Scientist: The starting design is a 93-residue minibinder against a RelE/ParE family toxin of a type II toxin-antitoxin system, from a Candidatus Woesearchaeota archaeon.

Target: MFSLELSSHAIRFLNKADKALAKRIMERIKRLTENPYPSEMVRIENRKEKVYRIRVGDYRVLYTVDLPIIYILDIDKRESIYHK

Starting design: NKERERRRIVLSLRERFLALAEAAERGEKIDEDAAWDLLMEIFREEFNFRRELRKASGSESSEDIREAKRQLRELINLFFEFYDKFFDEEAEQ

This is the structural model for those sequences.
């Protein structure tokens, strides 16, 4: 069984998000404590640390695995639109 | 005294969780939003202890901060077990 640690960004996101959305994201994050490498996860290449990503609706969760801890690095919306 | 304050924070969160868990075991209906808010408080304080530990690097208080952090991490795991038991829809008939 793995333990969760959340970054400040992840905590702020979950506190500000609609509770239904936040609960959905947390449920998927909790499932990482049972299986940190679900079939839908993507490893992000070319980094010193092994960083993984899963999707929850329109959102992405970035995390690392350092047994027995899963560290949630960030939660953000899938699509970024840059406007000037 | 910061060590005493940290112990009081951990104890308060633990007692609030135990109260929810005991009420659920008695068959009382638990407000899911209140349970969620408590979990987020635990995550916030666990992060605060991690931040404090980084500032205390190599100081004599770092062991006390690590212990408080470990206790909140254990509480988070207990909370997940509680949440699965009482808010999992698979128990519906």
């Amino acid at each position: 069984m793995f333990s969760l640690e959340l970054s400040s960004h992840a905590i702020r996101f979950l506190n500000k998000a609609d509770k239904a959305l936040a609960k959905r994201i947390m449920e998927r994050i909790k499932r990482l404590t049972e299986n940190p490498y679900p079939s839908e996860m993507v490893r992000i290449e070319n980094r010193k640390e092994k960083v993984y990503r899963i999707r929850v609706g329109d959102y992405r969760v970035l995390y690392t695995v350092d047994l027995p801890i899963i560290y949630i690095l960030d939660i953000d919306k899938r699509e970024s639109i840059y406007h000037k | 005294n910061k060590e005493r304050e940290r112990r009081r924070i951990v104890l308060s969160l633990r007692e609030r969780f135990l109260a929810l868990a005991e009420a659920a075991e008695r068959g009382e209906k638990i407000d899911e939003d209140a349970a969620w808010d408590l979990l987020m408080e635990i995550f916030r304080e666990e992060f605060n202890f991690r931040r404090e530990l980084r500032k205390a690097s190599g100081s004599e208080s770092s062991e006390d901060i690590r212990e408080a952090k470990r206790q909140l991490r254990e509480l988070i795991n207990l909370f997940f077990e509680f949440y699965d038991k009482f808010f999992d829809e698979e128990a519906e008939q």

How does it sit?

Colleague: Binder helix 2 lies along the target's helical residues from S8 to M26 and reaches the strand carrying L4, E5 and L6. Binder helix 3 meets that strand too, along with the target's K30. All structures and outcomes here are computed, not measured.

Scientist: The first candidate is W36→F, in helix 2, where tryptophan rests against the target's K19, A22, K23 and M26. Does it improve binding, or is it a liability?

Colleague: It improves predicted binding and becomes the parent sequence. Phenylalanine keeps the same partners, so contacts don't explain the gain. Perhaps the smaller ring fits more comfortably.

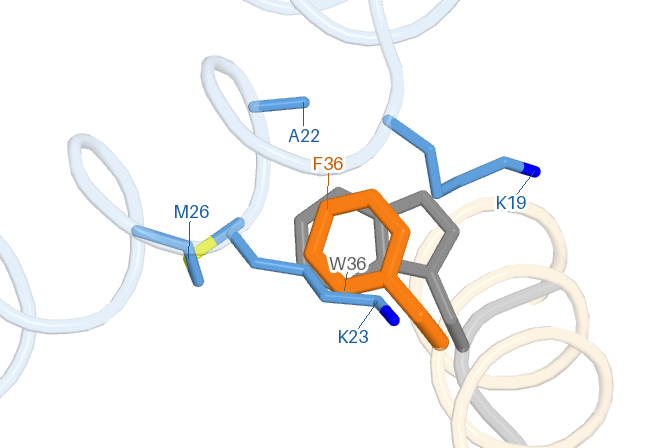
W36→F beside target K19, A22, K23 and M26, with the old side chain gray, the new one orange and target residues blue. The close-ups each come from a single predicted structure, whose polar contacts are dashed; the text follows the consensus of the predictions, so the two can differ.

Scientist: In helix 3, F80 lies against the target's L4, M26 and K30. Is F80→D something I'd regret ordering?

Colleague: Probably; predicted binding gets far worse. No reliable pose emerges, likely because a short, charged side chain cannot cover that largely hydrophobic patch.

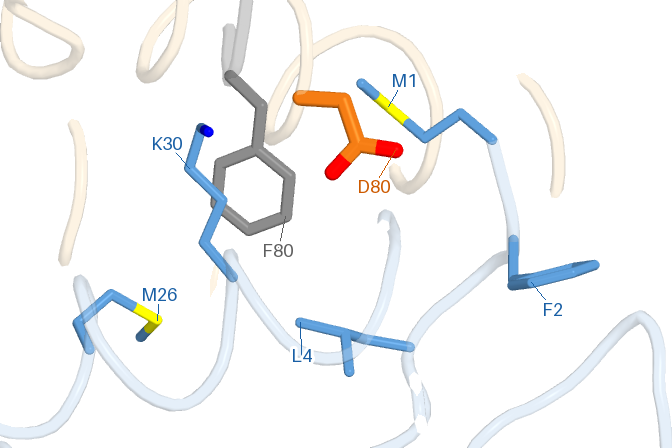
F80→D laid onto the parent's pose, with target M1, F2, L4, M26 and K30.

Scientist: Does F36→D, replacing the ring against target K19, A22, K23 and M26, confer improved recognition?

Colleague: No, predicted recognition worsens sharply, and the binder's placement becomes uncertain. Despite the nearby lysines, this spot seems to need nonpolar contact with their carbon chains, A22 and M26.

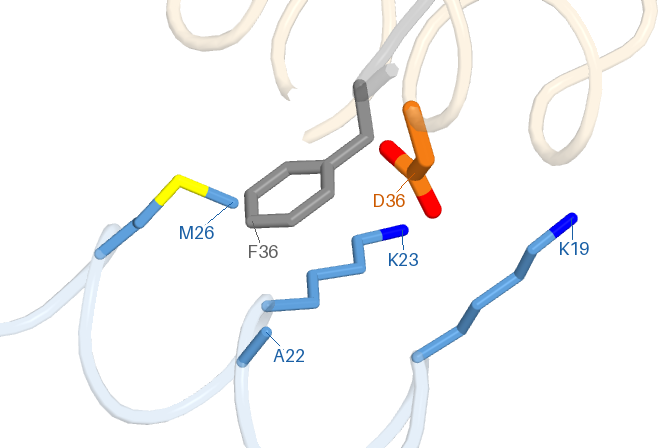
F36→D with target K19, A22, K23 and M26.

Scientist: Take R73→H with N77→R, in helix 3. In the parent, R73 forms a salt bridge with target E5, while N77 only grazes target M1 and F2. Improvement or liability?

Colleague: A large predicted improvement, so both replacements join the parent sequence. H73 sits against the target's S3 and E5 and hydrogen-bonds to E5, while R77 lies on target M1. Binder E46 also settles against E5. A closer fit along the strand may be responsible, but neither replacement can be credited alone.

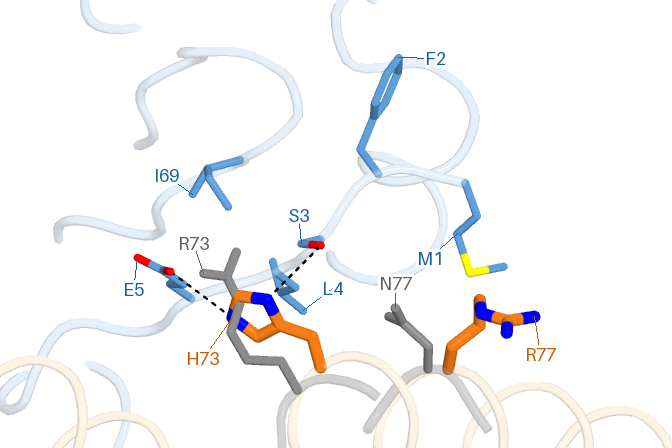
R73→H and N77→R with target M1, F2, S3, L4, E5 and I69.

Scientist: R50, in helix 2, lies against target E5, pairs with its charge and hydrogen-bonds to the backbone of target L6. Would I regret R50→L?

Colleague: Probably; modelled binding is much weaker. Leucine finds no lasting partner, and binder E32 loses packing against target K23, as does M40 against target I11 and L14. Arginine's polar bonds likely anchor the whole helix.

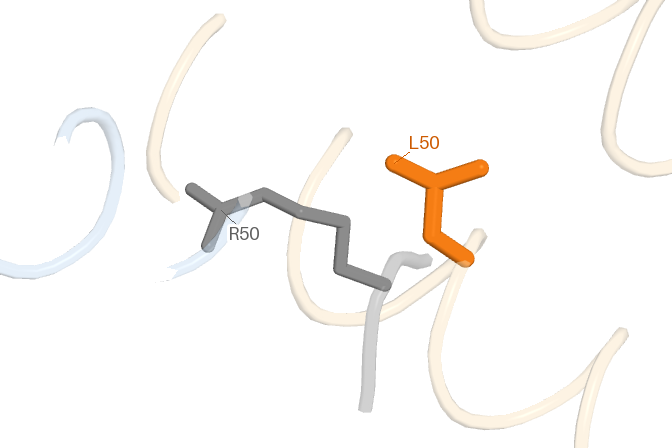
R50→L, with the old binder laid onto the new pose and no target residue close enough to draw.

Scientist: Consider F36→Y with F43→K in helix 2. F36 covers target K19, A22, K23 and M26, and F43 covers target L4, L6, I11 and M26. Does recognition improve?

Colleague: No, it is predicted to be far worse, with no dependable pose. Burying lysine among hydrophobic residues is a plausible cause, though tyrosine's share is unknown.

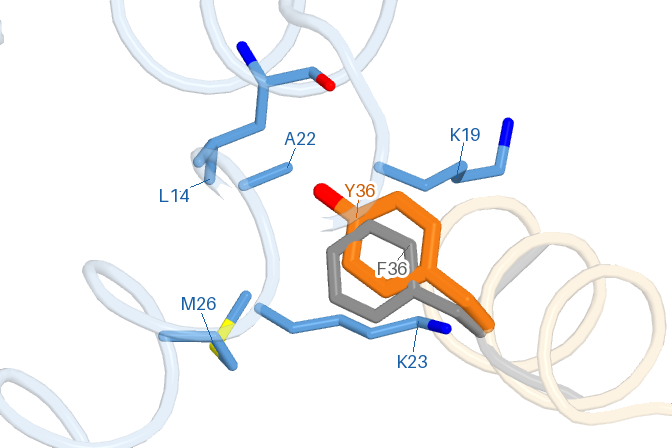
F36→Y laid onto the parent's pose, with target L14, K19, A22, K23 and M26.

Scientist: D33, in helix 2, touches target K19 and forms a salt bridge with target K23. Does D33→L help or hurt?

Colleague: It's a predicted liability. Leucine still touches K19, but the salt bridge goes, and binder F36 loses contact with target K23 and M26. The charge pair may help keep that ring seated.

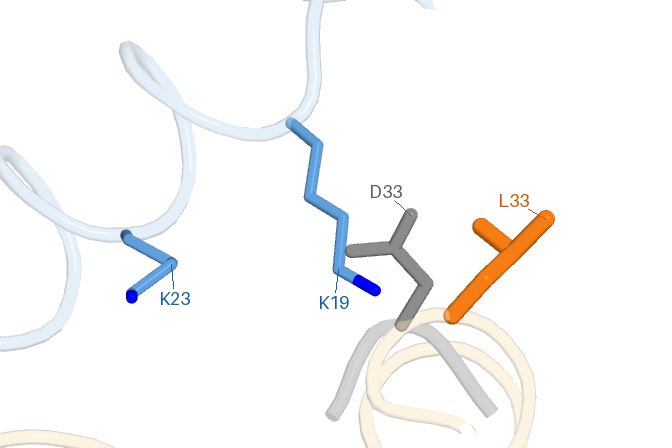
D33→L with target K19 and K23.

Scientist: F47, in helix 2, rests on the target's S8 and I11. Is F47→A an order I'd regret?

Colleague: Not really; predicted binding is about the same, and the parent stays. Alanine only brushes target L6 and I11, but binder R51 gains a hydrogen bond to S8, which may compensate. Binder D84 also ends up near the like-charged target E27.

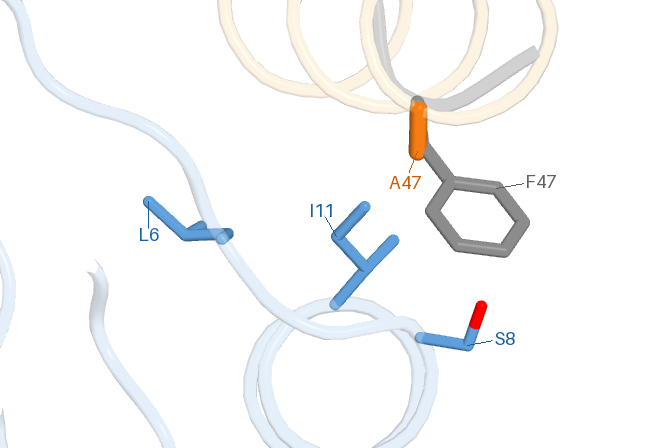
F47→A with target L6, S8 and I11.

Scientist: R44, in helix 2, skims target I11, and K69, in helix 3, forms a salt bridge with target E5. Does R44→Q with K69→I improve recognition?

Colleague: No; modelled recognition is essentially unaffected, so neither is kept. Q44 still skims I11, I69 has no stable partner, and binder E46 stops packing against E5. The K69 bridge may be dispensable because binder R50 and H73 also engage E5.

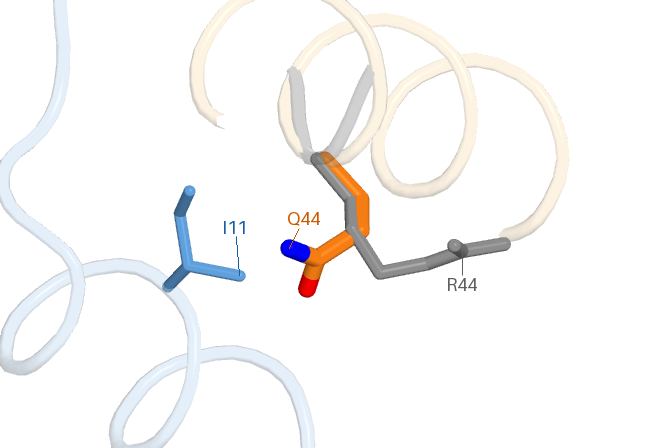
R44→Q with target I11.

Scientist: Is F80→E, replacing the ring on target L4, M26 and K30, a gain or a liability?

Colleague: A liability, with weaker predicted binding. Glutamate touches K30 but leaves L4 and M26, again suggesting that this position needs hydrophobic bulk.

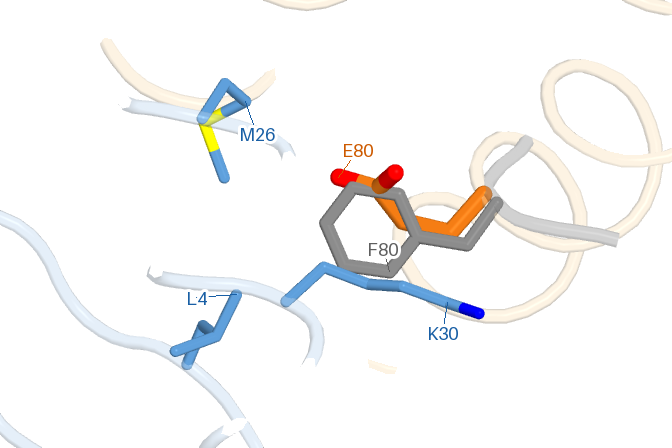
F80→E with target L4, M26 and K30.

Scientist: D84, in helix 3, forms a salt bridge with target K30. Would I regret D84→E?

Colleague: Not really; computed binding hardly changes, and D84 stays. Glutamate keeps the bridge while coming near the target's acidic E34. The extra length apparently adds little.

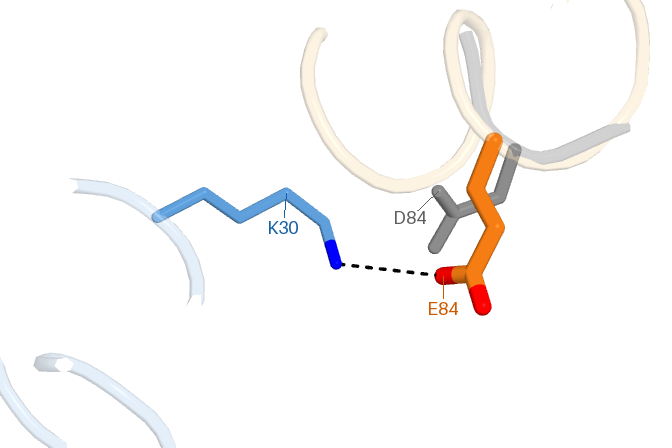
D84→E with target K30.

Scientist: E92 is in a loop at the binder's end, without lasting target contact. Does E92→R confer improved recognition?

Colleague: No; predicted recognition is about the same, and it isn't adopted. Arginine also finds no partner, which probably explains why reversing the charge matters so little.

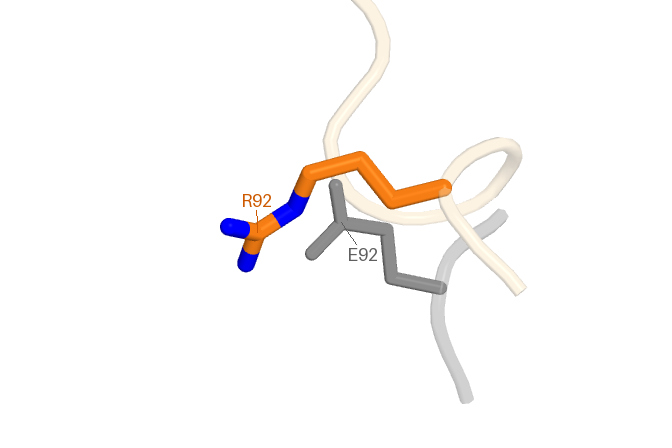
E92→R, with no target residue close enough to draw.

Scientist: In helix 2, D37 forms a salt bridge with target K19, and L39 touches target M26. Does D37→E with L39→Y improve binding, or set it back?

Colleague: It's a large predicted setback. E37 keeps the bridge and lies against K19, and Y39 still meets M26. However, binder F36 loses K19 and binder H73 loses target S3. The larger side chains may shift the helices, but their effects can't be separated.

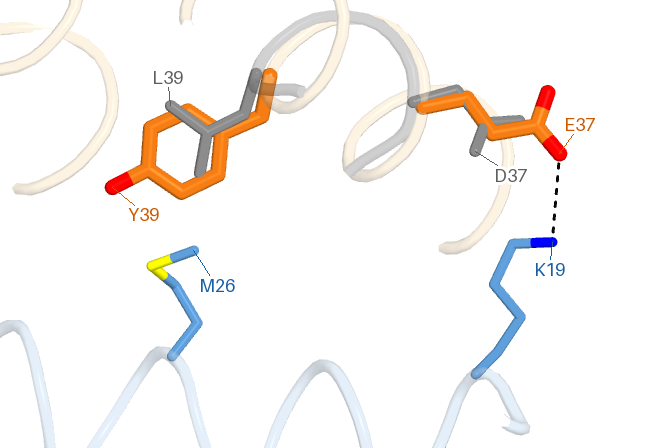
D37→E and L39→Y with target K19 and M26.

Scientist: M40, in helix 2, contacts the parent's target at I11, L14 and N15. Would I regret ordering M40→L?

Colleague: Not really; predicted binding holds about level, and the parent is unchanged. Leucine keeps L14 and N15 while giving up I11, so a similarly sized hydrophobic residue seems sufficient.

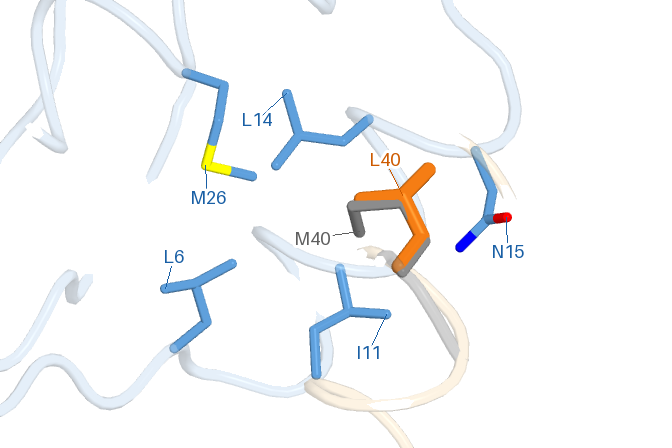
M40→L with target L6, I11, L14, N15 and M26.

Scientist: Now combine M40→L with F43→L. M40 touches target I11, L14 and N15, and F43 touches target L4, L6, I11 and M26. Is recognition better?

Colleague: No; it is predicted to stay about the same, so neither carries forward. Both leucines lose I11 but keep the other partners. Since M40→L alone is neutral, position 43 appears to tolerate leucine, at least in this pairing.

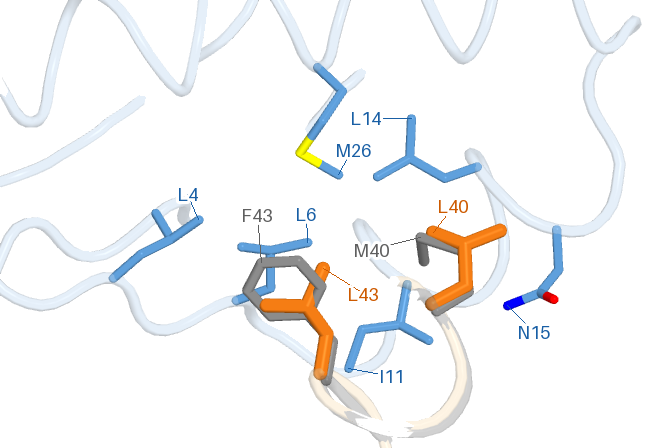
F43→L and M40→L with target L4, L6, I11, L14, N15 and M26.

Scientist: And F43→M alone, at that contact with target L4, L6, I11 and M26? Improvement or liability?

Colleague: A liability in the predictions. Methionine keeps L6 and M26 but loses I11 and also L4, which leucine retains. Binder E46 loses its packing on target E5, and binder D84 and D88 sit near the acidic target E27. Shape probably matters here as well as hydrophobicity.

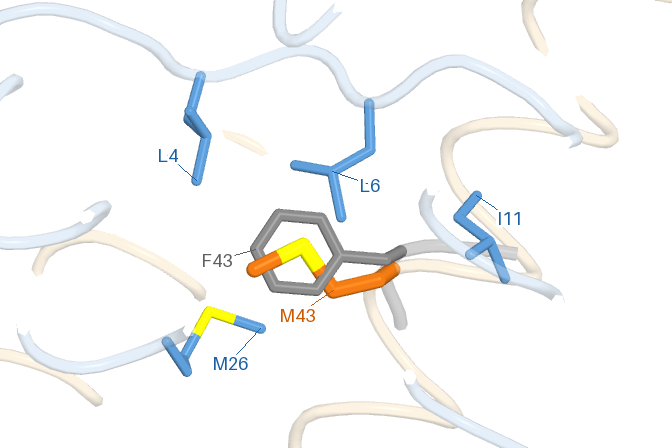
F43→M with target L4, L6, I11 and M26.

Scientist: D37 pairs with target K19, while R50 holds target E5 and the L6 backbone. Would I regret D37→G with R50→Y?

Colleague: Probably; expected binding falls steeply. Glycine makes no lasting contact, and tyrosine lies against target Y71 instead. Binder E32 loses packing on target K23, D33 loses its bridge to K23, and M40 leaves target I11. This resembles R50→L, though glycine may also destabilize the helix.

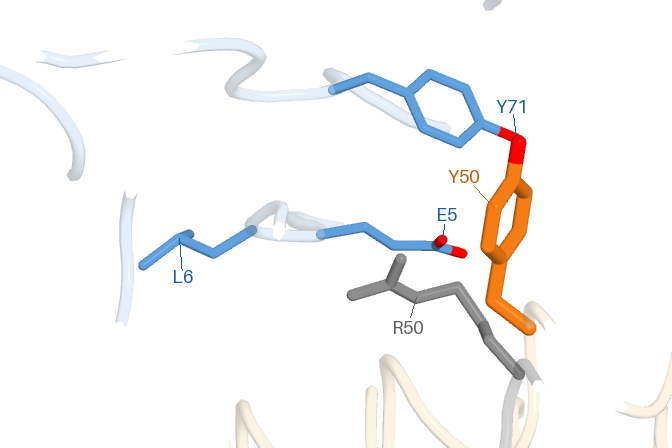
R50→Y with target E5, L6 and Y71.

Scientist: H73 touches target S3 and hydrogen-bonds to target E5, and F80 covers target L4, M26 and K30. Does H73→N with F80→D improve recognition?

Colleague: No, predicted recognition is far worse. N73 has no stable partner, and D80 forms a salt bridge with K30 but leaves L4 and M26. Binder M40, E46 and R77 lose packing on target N15, E5 and M1, respectively. F80→D also does badly alone in an earlier parent, so histidine's importance remains unclear.

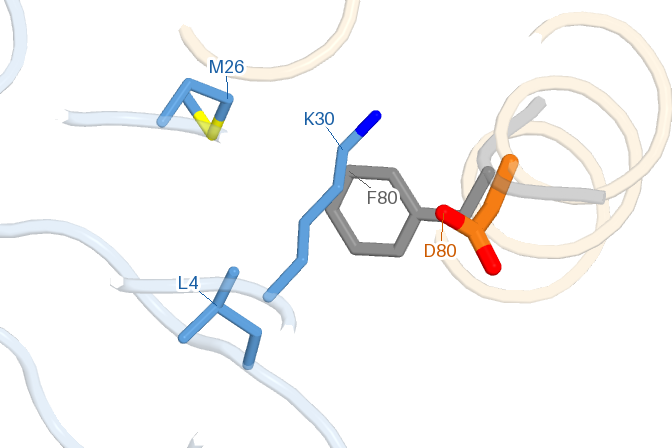
F80→D with target L4, M26 and K30.

Scientist: Which design is best overall?

Colleague: The one carrying W36→F, R73→H and N77→R. Its predicted binding is far better than the starting design's, and its interface is modelled with confidence.

Final design: NKERERRRIVLSLRERFLALAEAAERGEKIDEDAAFDLLMEIFREEFNFRRELRKASGSESSEDIREAKRQLHELIRLFFEFYDKFFDEEAEQ

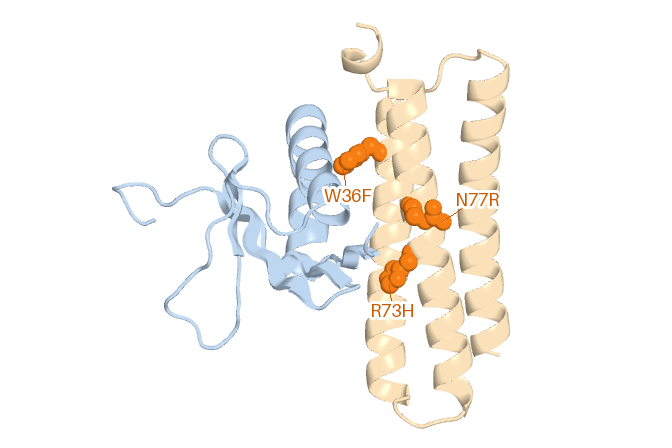
The whole final complex, with the target pale blue, the binder pale orange and side chains that differ from the start as orange spheres.

Scientist: So what does this target want from a binder?

Colleague: The predictions favor a hydrophobic center around target M26, supplied by binder positions 36, 43 and 80. Phenylalanine suits all three. Leucine appears acceptable at 40 and, alongside that, at 43.

Around this center, they favor arginine at binder position 50 for target E5 and the L6 backbone, and aspartate at 33 for target K23. H73 and R77 are favored together for the target's M1, S3 and E5. Either acid at binder position 84 can pair with target K30, and binder positions 44, 47, 69 and 92 tolerate the replacements tried.

They argue against charges in the hydrophobic center, even beside a target lysine, as well as methionine at 43, enlarging 37 and 39 together, and trading the polar bonds of binder D33 or R50 for hydrophobic side chains.